# Side-chain swaps in a minibinder against a Virgibacillus glutaredoxin family protein

The target is a glutaredoxin family protein from Virgibacillus.

Target sequence: MNYSITICSSDSCRFCIKLKKWLDESGISYINKDVNDKDVLEEFNNYNVNAIPFTIIFDENSRKEEKITGFNPEKIMNILENLI

Starting binder sequence: GEEELYQAALKVFSEYIDKPEIAEMKADNVLFFISKYGPKGVKAMTEKEIQKHLRAVIRDVLEGQDYVLSEKEIRAIAKRVAPLVIEFLN

A model of the two together, with the target as the first chain:
Amino acid sequence: MNYSITICSSDSCRFCIKLKKWLDESGISYINKDVNDKDVLEEFNNYNVNAIPFTIIFDENSRKEEKITGFNPEKIMNILENLI
Amino acid sequence: GEEELYQAALKVFSEYIDKPEIAEMKADNVLFFISKYGPKGVKAMTEKEIQKHLRAVIRDVLEGQDYVLSEKEIRAIAKRVAPLVIEFLN
């Protein structure tokens, strides 16, 4: 696998739940980071972003990140198609 | 509680945003704003500081969803939602 996906989310966030369900149903693996964890929230804040869900797609080859704010499966698929 | 704040914020967002999913995402992120800074942190803010944070939340979700509101609309929403946050914390 030449990429990794991280979702910064909260269990009380409706669209976070919806995004993770969509990823599961699509067979797309991801790492969930719960923003209620203080260390996770600190890491999230370093991205200078104010909204969840927040998706980070890390390209293992280039070592570059693509970032998506909010629920946007179409954009996720577009990015992944360009990496695969 | 949080459901009451969510519904009140959603009502405000829905007056300006005709796509329900986008309005719902913004209402979700009002709750996240409070979680991010904690109730004590938000209580320490002035209403104008709360409005500033709410505007940042609104802009980030709009950009991620390719949806446009004017700056005048963003300021109007933040002015109307900030008192709801304050009332919730009292």

All complexes described here are computer models, and the binding outcomes drawn from them are predictions, not measurements.

## 1. Y6F, D28A and Q65Y

The first variant swaps three binder residues. Y6 rests against target R14, D28 forms a salt bridge with R14 and hydrogen bonds to the backbone of R14 and F15, and Q65 bonds to the backbone of target F71.

Put simply, these swaps are predicted to make the binder hold the target less tightly. No reliable placement emerges. Lost hydrogen bonding is a plausible cause, though no single swap can be blamed.

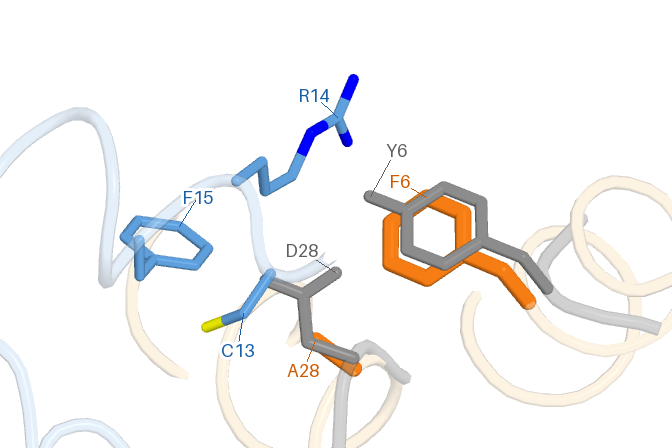
D28A and Y6F near target C13, R14 and F15, with old side chains gray, new ones orange and target residues blue. The close-ups each come from a single predicted structure, whose polar contacts are dashed; some don't hold up in repeat predictions, and the text doesn't count them.

## 2. E21A, E24P and K36P

Binder E21 and E24, in helix 2, both touch target F15, and E21 pairs with target K18. Binder K36 contacts target L41 and hydrogen bonds to N45.

In this variant the modeled interaction is weakened, and the binder's position becomes uncertain. Proline lacks the backbone NH that sustains a helix, so the prolines may distort helix 2 as well as remove contacts.

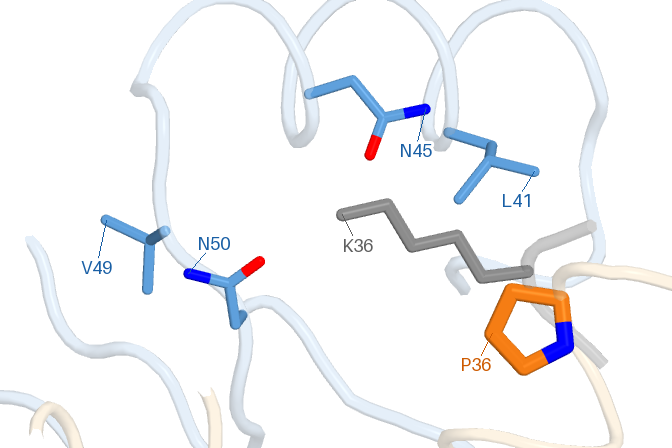
K36P beside target L41, N45, V49 and N50.

## 3. F32H

Binder F32, also in helix 2, sits in a largely hydrophobic patch formed by target V35, F44, N50, A51 and I52.

F32H likely disfavors complex formation. Histidine keeps only the contacts with V35 and I52, which suggests that a smaller, more polar ring fills the patch poorly.

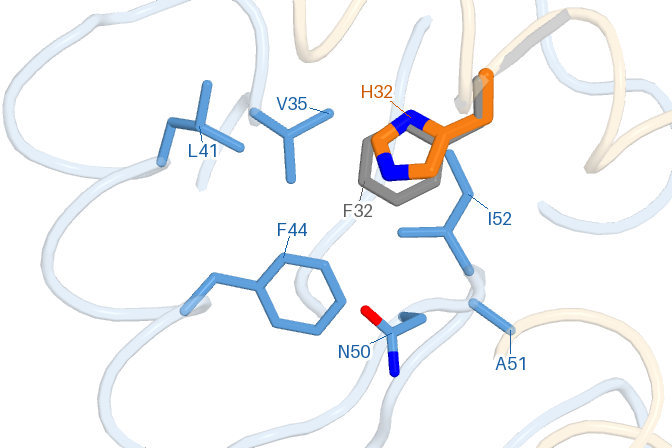
F32H among target V35, L41, F44, N50, A51 and I52.

## 4. E24F and F32A

These swaps replace binder E24, which touches target F15, and the F32 ring that occupies the hydrophobic patch.

Against the current lead, still the starting design, predicted binding is far worse, and no trustworthy arrangement is found. Emptying the patch would fit the histidine result, but E24F may also contribute.

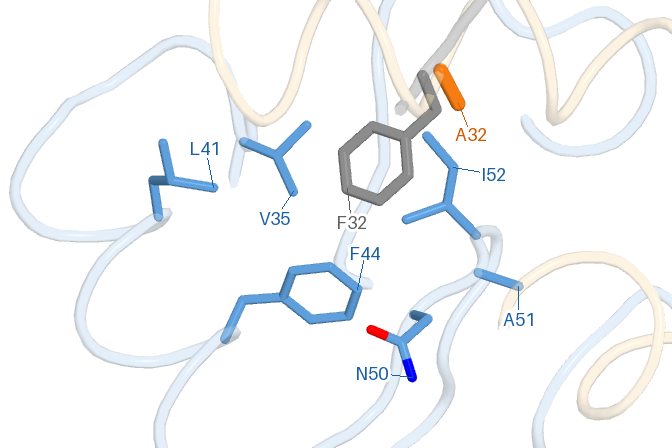
F32A among target V35, L41, F44, N50, A51 and I52.

## 5. E63K

This swap reverses the charge of binder E63, a helix 4 residue without lasting target contact.

Carrying E63K, the binder is probably stronger, and this variant becomes the current lead. K63 makes no steady contact either, and binder F32 loses touch with target A51, so the contacts do not explain the gain.

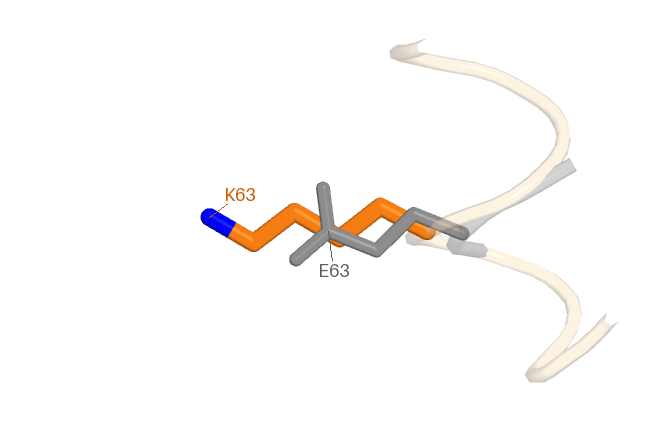
E63K, with no target residue close enough to be drawn.

## 6. F32K, V57P and Q65L

In the current lead, binder F32 contacts target V35, F44 and I52. In helix 4, V57 grazes target N50, while Q65 hydrogen bonds to the backbone of target T69 and F71.

In short, the modeled binder sticks far less tightly, and its placement is unresolved. Each swap is suspect: lysine brings charge into a hydrophobic patch, proline strains a helix, and leucine's side chain cannot hydrogen bond.

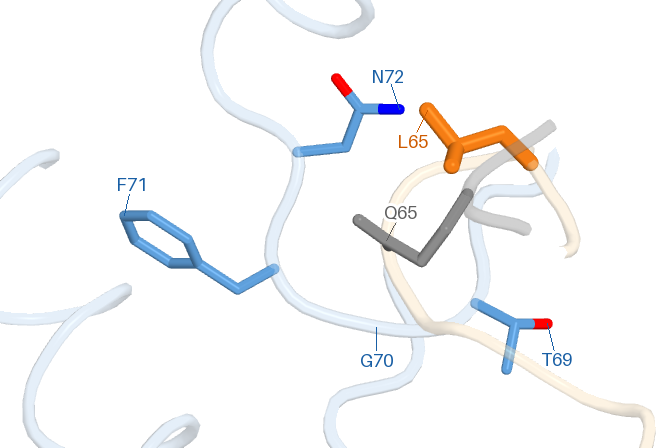
Q65L near target T69, G70, F71 and N72, with the variant laid onto the earlier design's pose.

## 7. E21M, E24D and F32Y

Binder E21 and E24 lie against target F15, with E21 also bridging to K18, while binder F32 fills the hydrophobic patch.

With these swaps, the predicted interaction is weakened. M21 keeps F15 and reaches target F71 but gives up the salt bridge. D24 and Y32 retain their predecessors' partners, while binder D28 gains target F15 and binder K36 loses target L41. Tyrosine's hydroxyl or aspartate's poor helix propensity could be responsible, but neither is isolated.

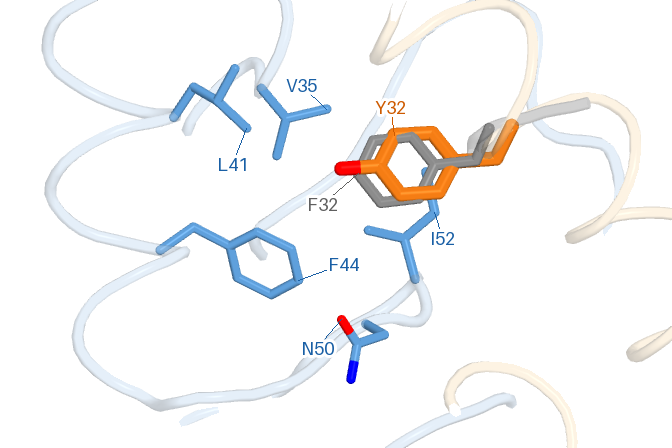
F32Y among target V35, L41, F44, N50 and I52.

## 8. D28E, K36R and K48E

Binder D28 touches target R14 and bonds to the backbone of R14 and F15. Binder K36 meets target L41 and N45, whereas K48, in helix 4, has no regular partner.

Together the swaps likely favor complex formation, and all three enter the current lead. E28 keeps the backbone bonds, touches target C13 and forms a salt bridge with R14. R36 lies against target F44 and hydrogen bonds to N45, N50 and the V49 backbone. E48 makes no steady contact. Elsewhere, binder F32 regains target A51, and binder D66 pairs with target K75. Glutamate's reach and arginine's extra hydrogen bond donors plausibly help, although the credit cannot be divided.

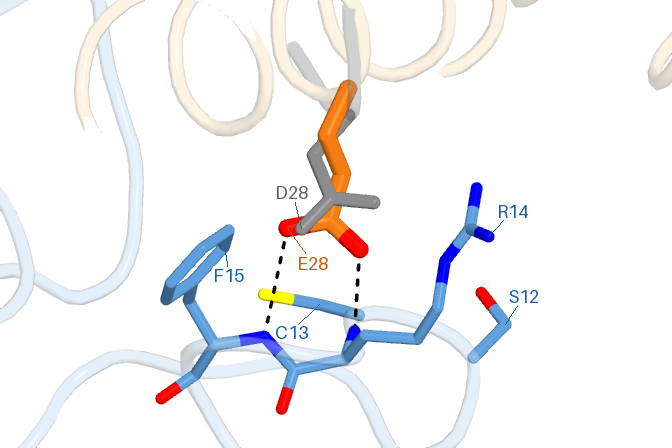
D28E beside target S12, C13, R14 and F15.

## 9. E21M, G41K and A56G

Binder E21 contacts target F15 and K18, G41 in helix 3 has no steady partner, and A56 in helix 4 touches target N50.

Predicted binding is about equivalent to that of the current lead, which is retained. M21 again trades the K18 salt bridge for target F71, and K41 finds no partner. G56 only brushes N50, to which binder R36 no longer bonds. These contacts seem individually modest, unless gains and losses cancel.

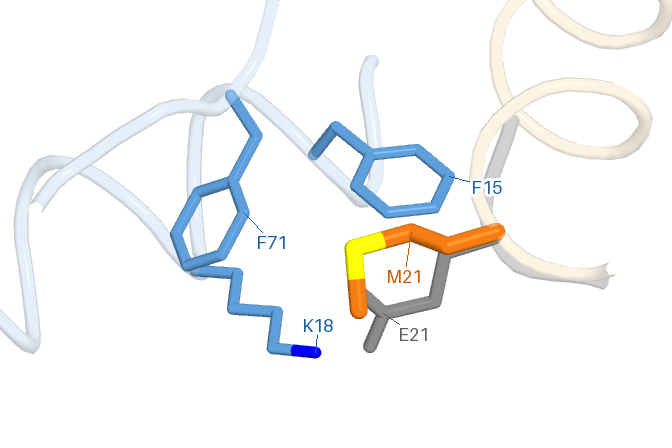
E21M near target F15, K18 and F71.

## 10. P20A and K26L

Both swaps fall in binder helix 2, at positions that do not consistently touch the target.

With this pair, the binder is probably much stronger, and the variant becomes the current lead. Neither new residue makes steady contact, although the backbone of binder K63 gains a hydrogen bond to target K75. Alanine and leucine both suit helices and may steady helix 2, but direct contacts do little to explain so large a gain.

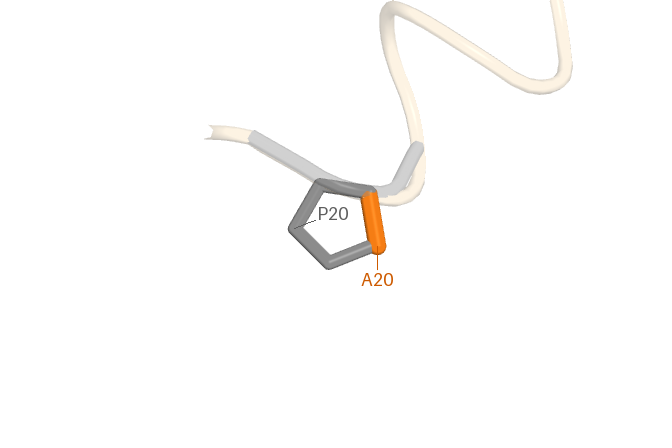
P20A, with no target residue near enough to be drawn.

## 11. E28W

In the current lead, binder E28 lies against target C13 and R14 and bonds to the backbone of R14 and F15.

Put simply, E28W is expected to loosen the binder's grip. Tryptophan only skims target S12 and R14, and the backbone bonds disappear. Backbone NH groups at the start of a helix often welcome a carboxylate, which a bulky ring probably cannot replace here.

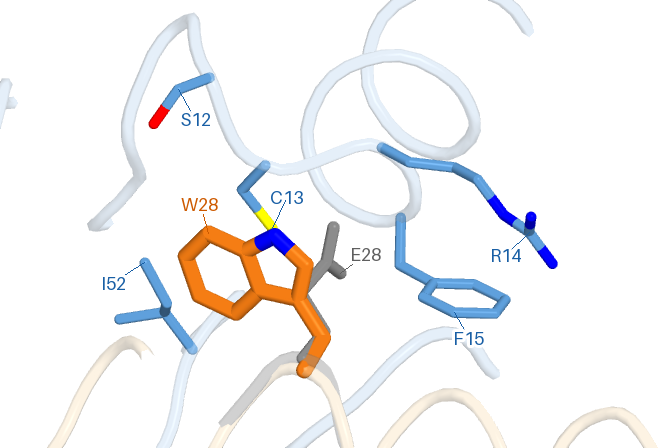
E28W near target S12, C13, R14, F15 and I52.

## 12. A56Y

Binder A56 presents its methyl group to target N50.

In the A56Y variant, the modeled interaction is essentially preserved, and the current lead stands. Tyrosine touches the same residue and finds no others, suggesting that this position has room for bulk but gains nothing from it.

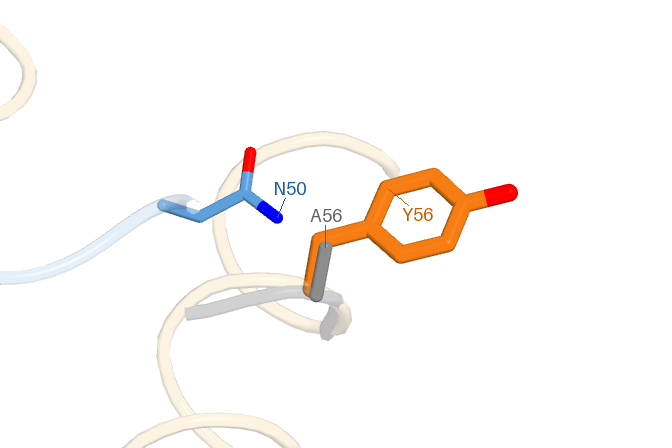
A56Y beside target N50.

## 13. E28I, F32I and R36E

These binder residues line one face of helix 2. E28 bonds to the target backbone at R14 and F15, F32 fills the hydrophobic patch, and R36 engages target F44, N45, V49 and N50.

The combination likely disfavors complex formation strongly. I28 touches target C13, R14 and F15 without hydrogen bonding, I32 keeps only I52, and E36 meets only L41. The large loss probably reflects damage at several anchoring points.

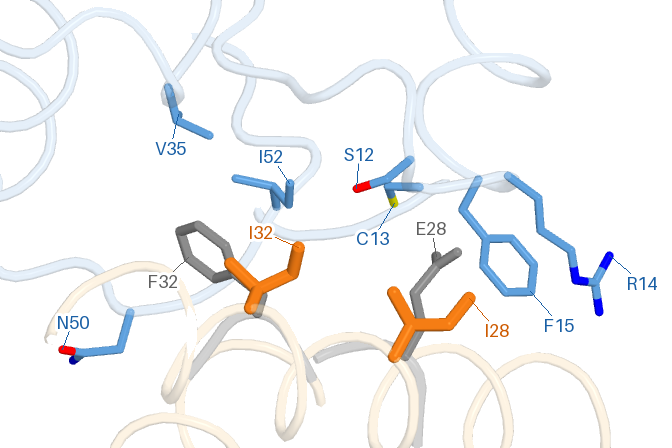
E28I and F32I with target S12, C13, R14, F15, V35, N50 and I52.

## 14. M25F and Q65N

Binder M25, in helix 2, nestles against target F15, G70 and F71, and binder Q65 bonds to the backbone of target T69 and F71.

Relative to the current lead, computed binding is far worse. F25 keeps F15 and G70 but exchanges F71 for target I52 and P53, while N65 has no lasting contact. Binder D60 gains a contact with target N50 as V57 loses one, and binder K63 and D66 both release target K75. A rigid ring, a shortened amide or both may displace helix 4.

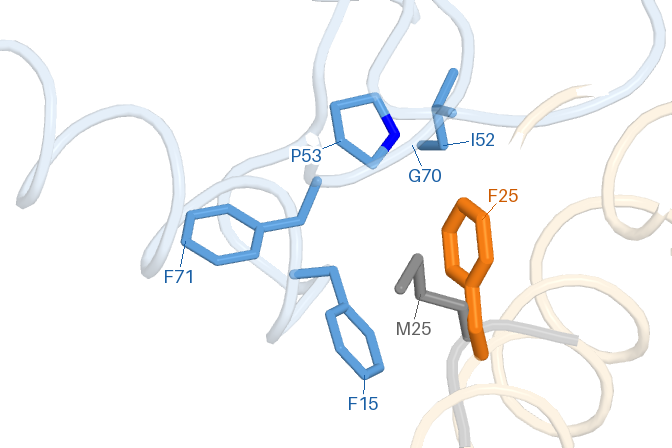
M25F among target F15, I52, P53, G70 and F71.

## 15. E28K

This swap puts a positive charge at binder E28, which touches target C13 and R14 and bonds to the R14 and F15 backbone.

Carrying E28K, the binder is probably weaker than the current lead. Lysine touches only F15. Like tryptophan, it cannot accept the backbone hydrogen bonds, and target R14 may also repel it.

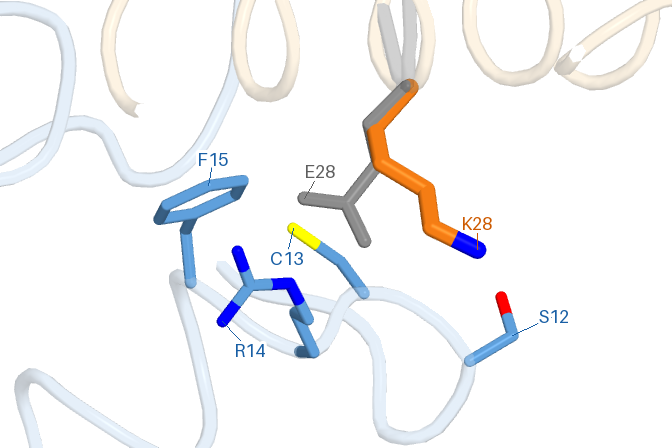
E28K beside target S12, C13, R14 and F15.

## 16. R36I, A56V and V61A

Binder R36 lies against target F44 and bonds to N45, V49 and N50. In helix 4, A56 touches target N50, and V61 lightly meets target A51 and T69.

Put simply, these swaps are predicted to make the binder stick far less tightly. I36 has no steady contact, whereas V56 and A61 keep their predecessors' partners. Binder V57 also loses target N50, and binder K63 loses target K75. Removing arginine's network is the likeliest cause, given the tolerance of position 56, but V61A could disturb the binder's own packing.

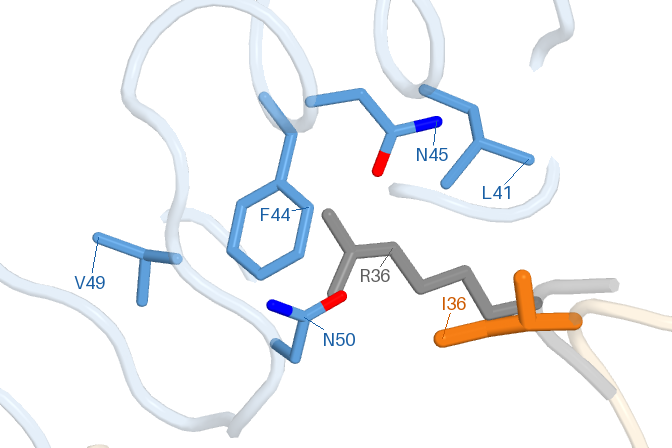
R36I near target L41, F44, N45, V49 and N50.

## What this target wants from a binder

The best design is variant 10, which carries P20A, K26L, D28E, K36R, K48E and E63K. Its complex is modeled with confidence, and its predicted binding is far better than that of the starting design.

Final binder sequence: GEEELYQAALKVFSEYIDKAEIAEMLAENVLFFISRYGPKGVKAMTEEEIQKHLRAVIRDVLKGQDYVLSEKEIRAIAKRVAPLVIEFLN

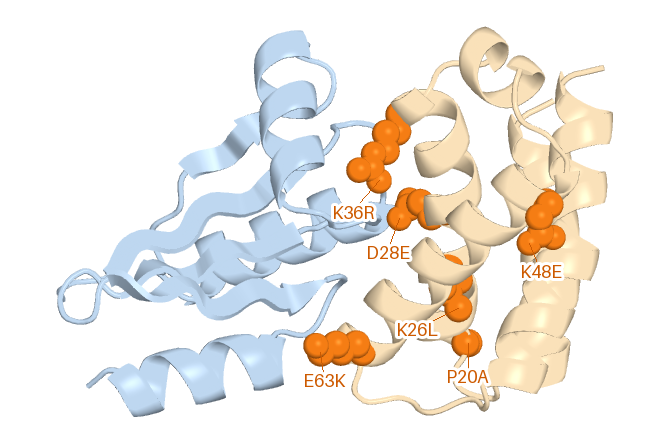
The whole final complex, with the target pale blue, the binder pale orange and side chains that differ from the start as orange spheres.

The predictions favor an interface anchored on binder helix 2. Position 28 suits a carboxylate that accepts hydrogen bonds from the backbone of target R14 and F15, and position 32 suits phenylalanine against target V35, F44, A51 and I52. Single swaps support both preferences. Grouped swaps also point to arginine at 36 for target N45, V49 and N50, flexible methionine at 25 for target F15, G70 and F71, and glutamine at 65 for the T69 and F71 backbone. Binder N29 and D60 add hydrogen bonds to target I52 and N50, respectively, but remain untested.

Position 56 appears permissive, and positions with little direct contact can matter, since E63K and the P20A and K26L pair both improve predicted binding. The models argue against tryptophan or lysine at 28 and histidine at 32. Less directly, they discourage other replacements of F32, short or acidic side chains at 36, and new prolines in the binding helices.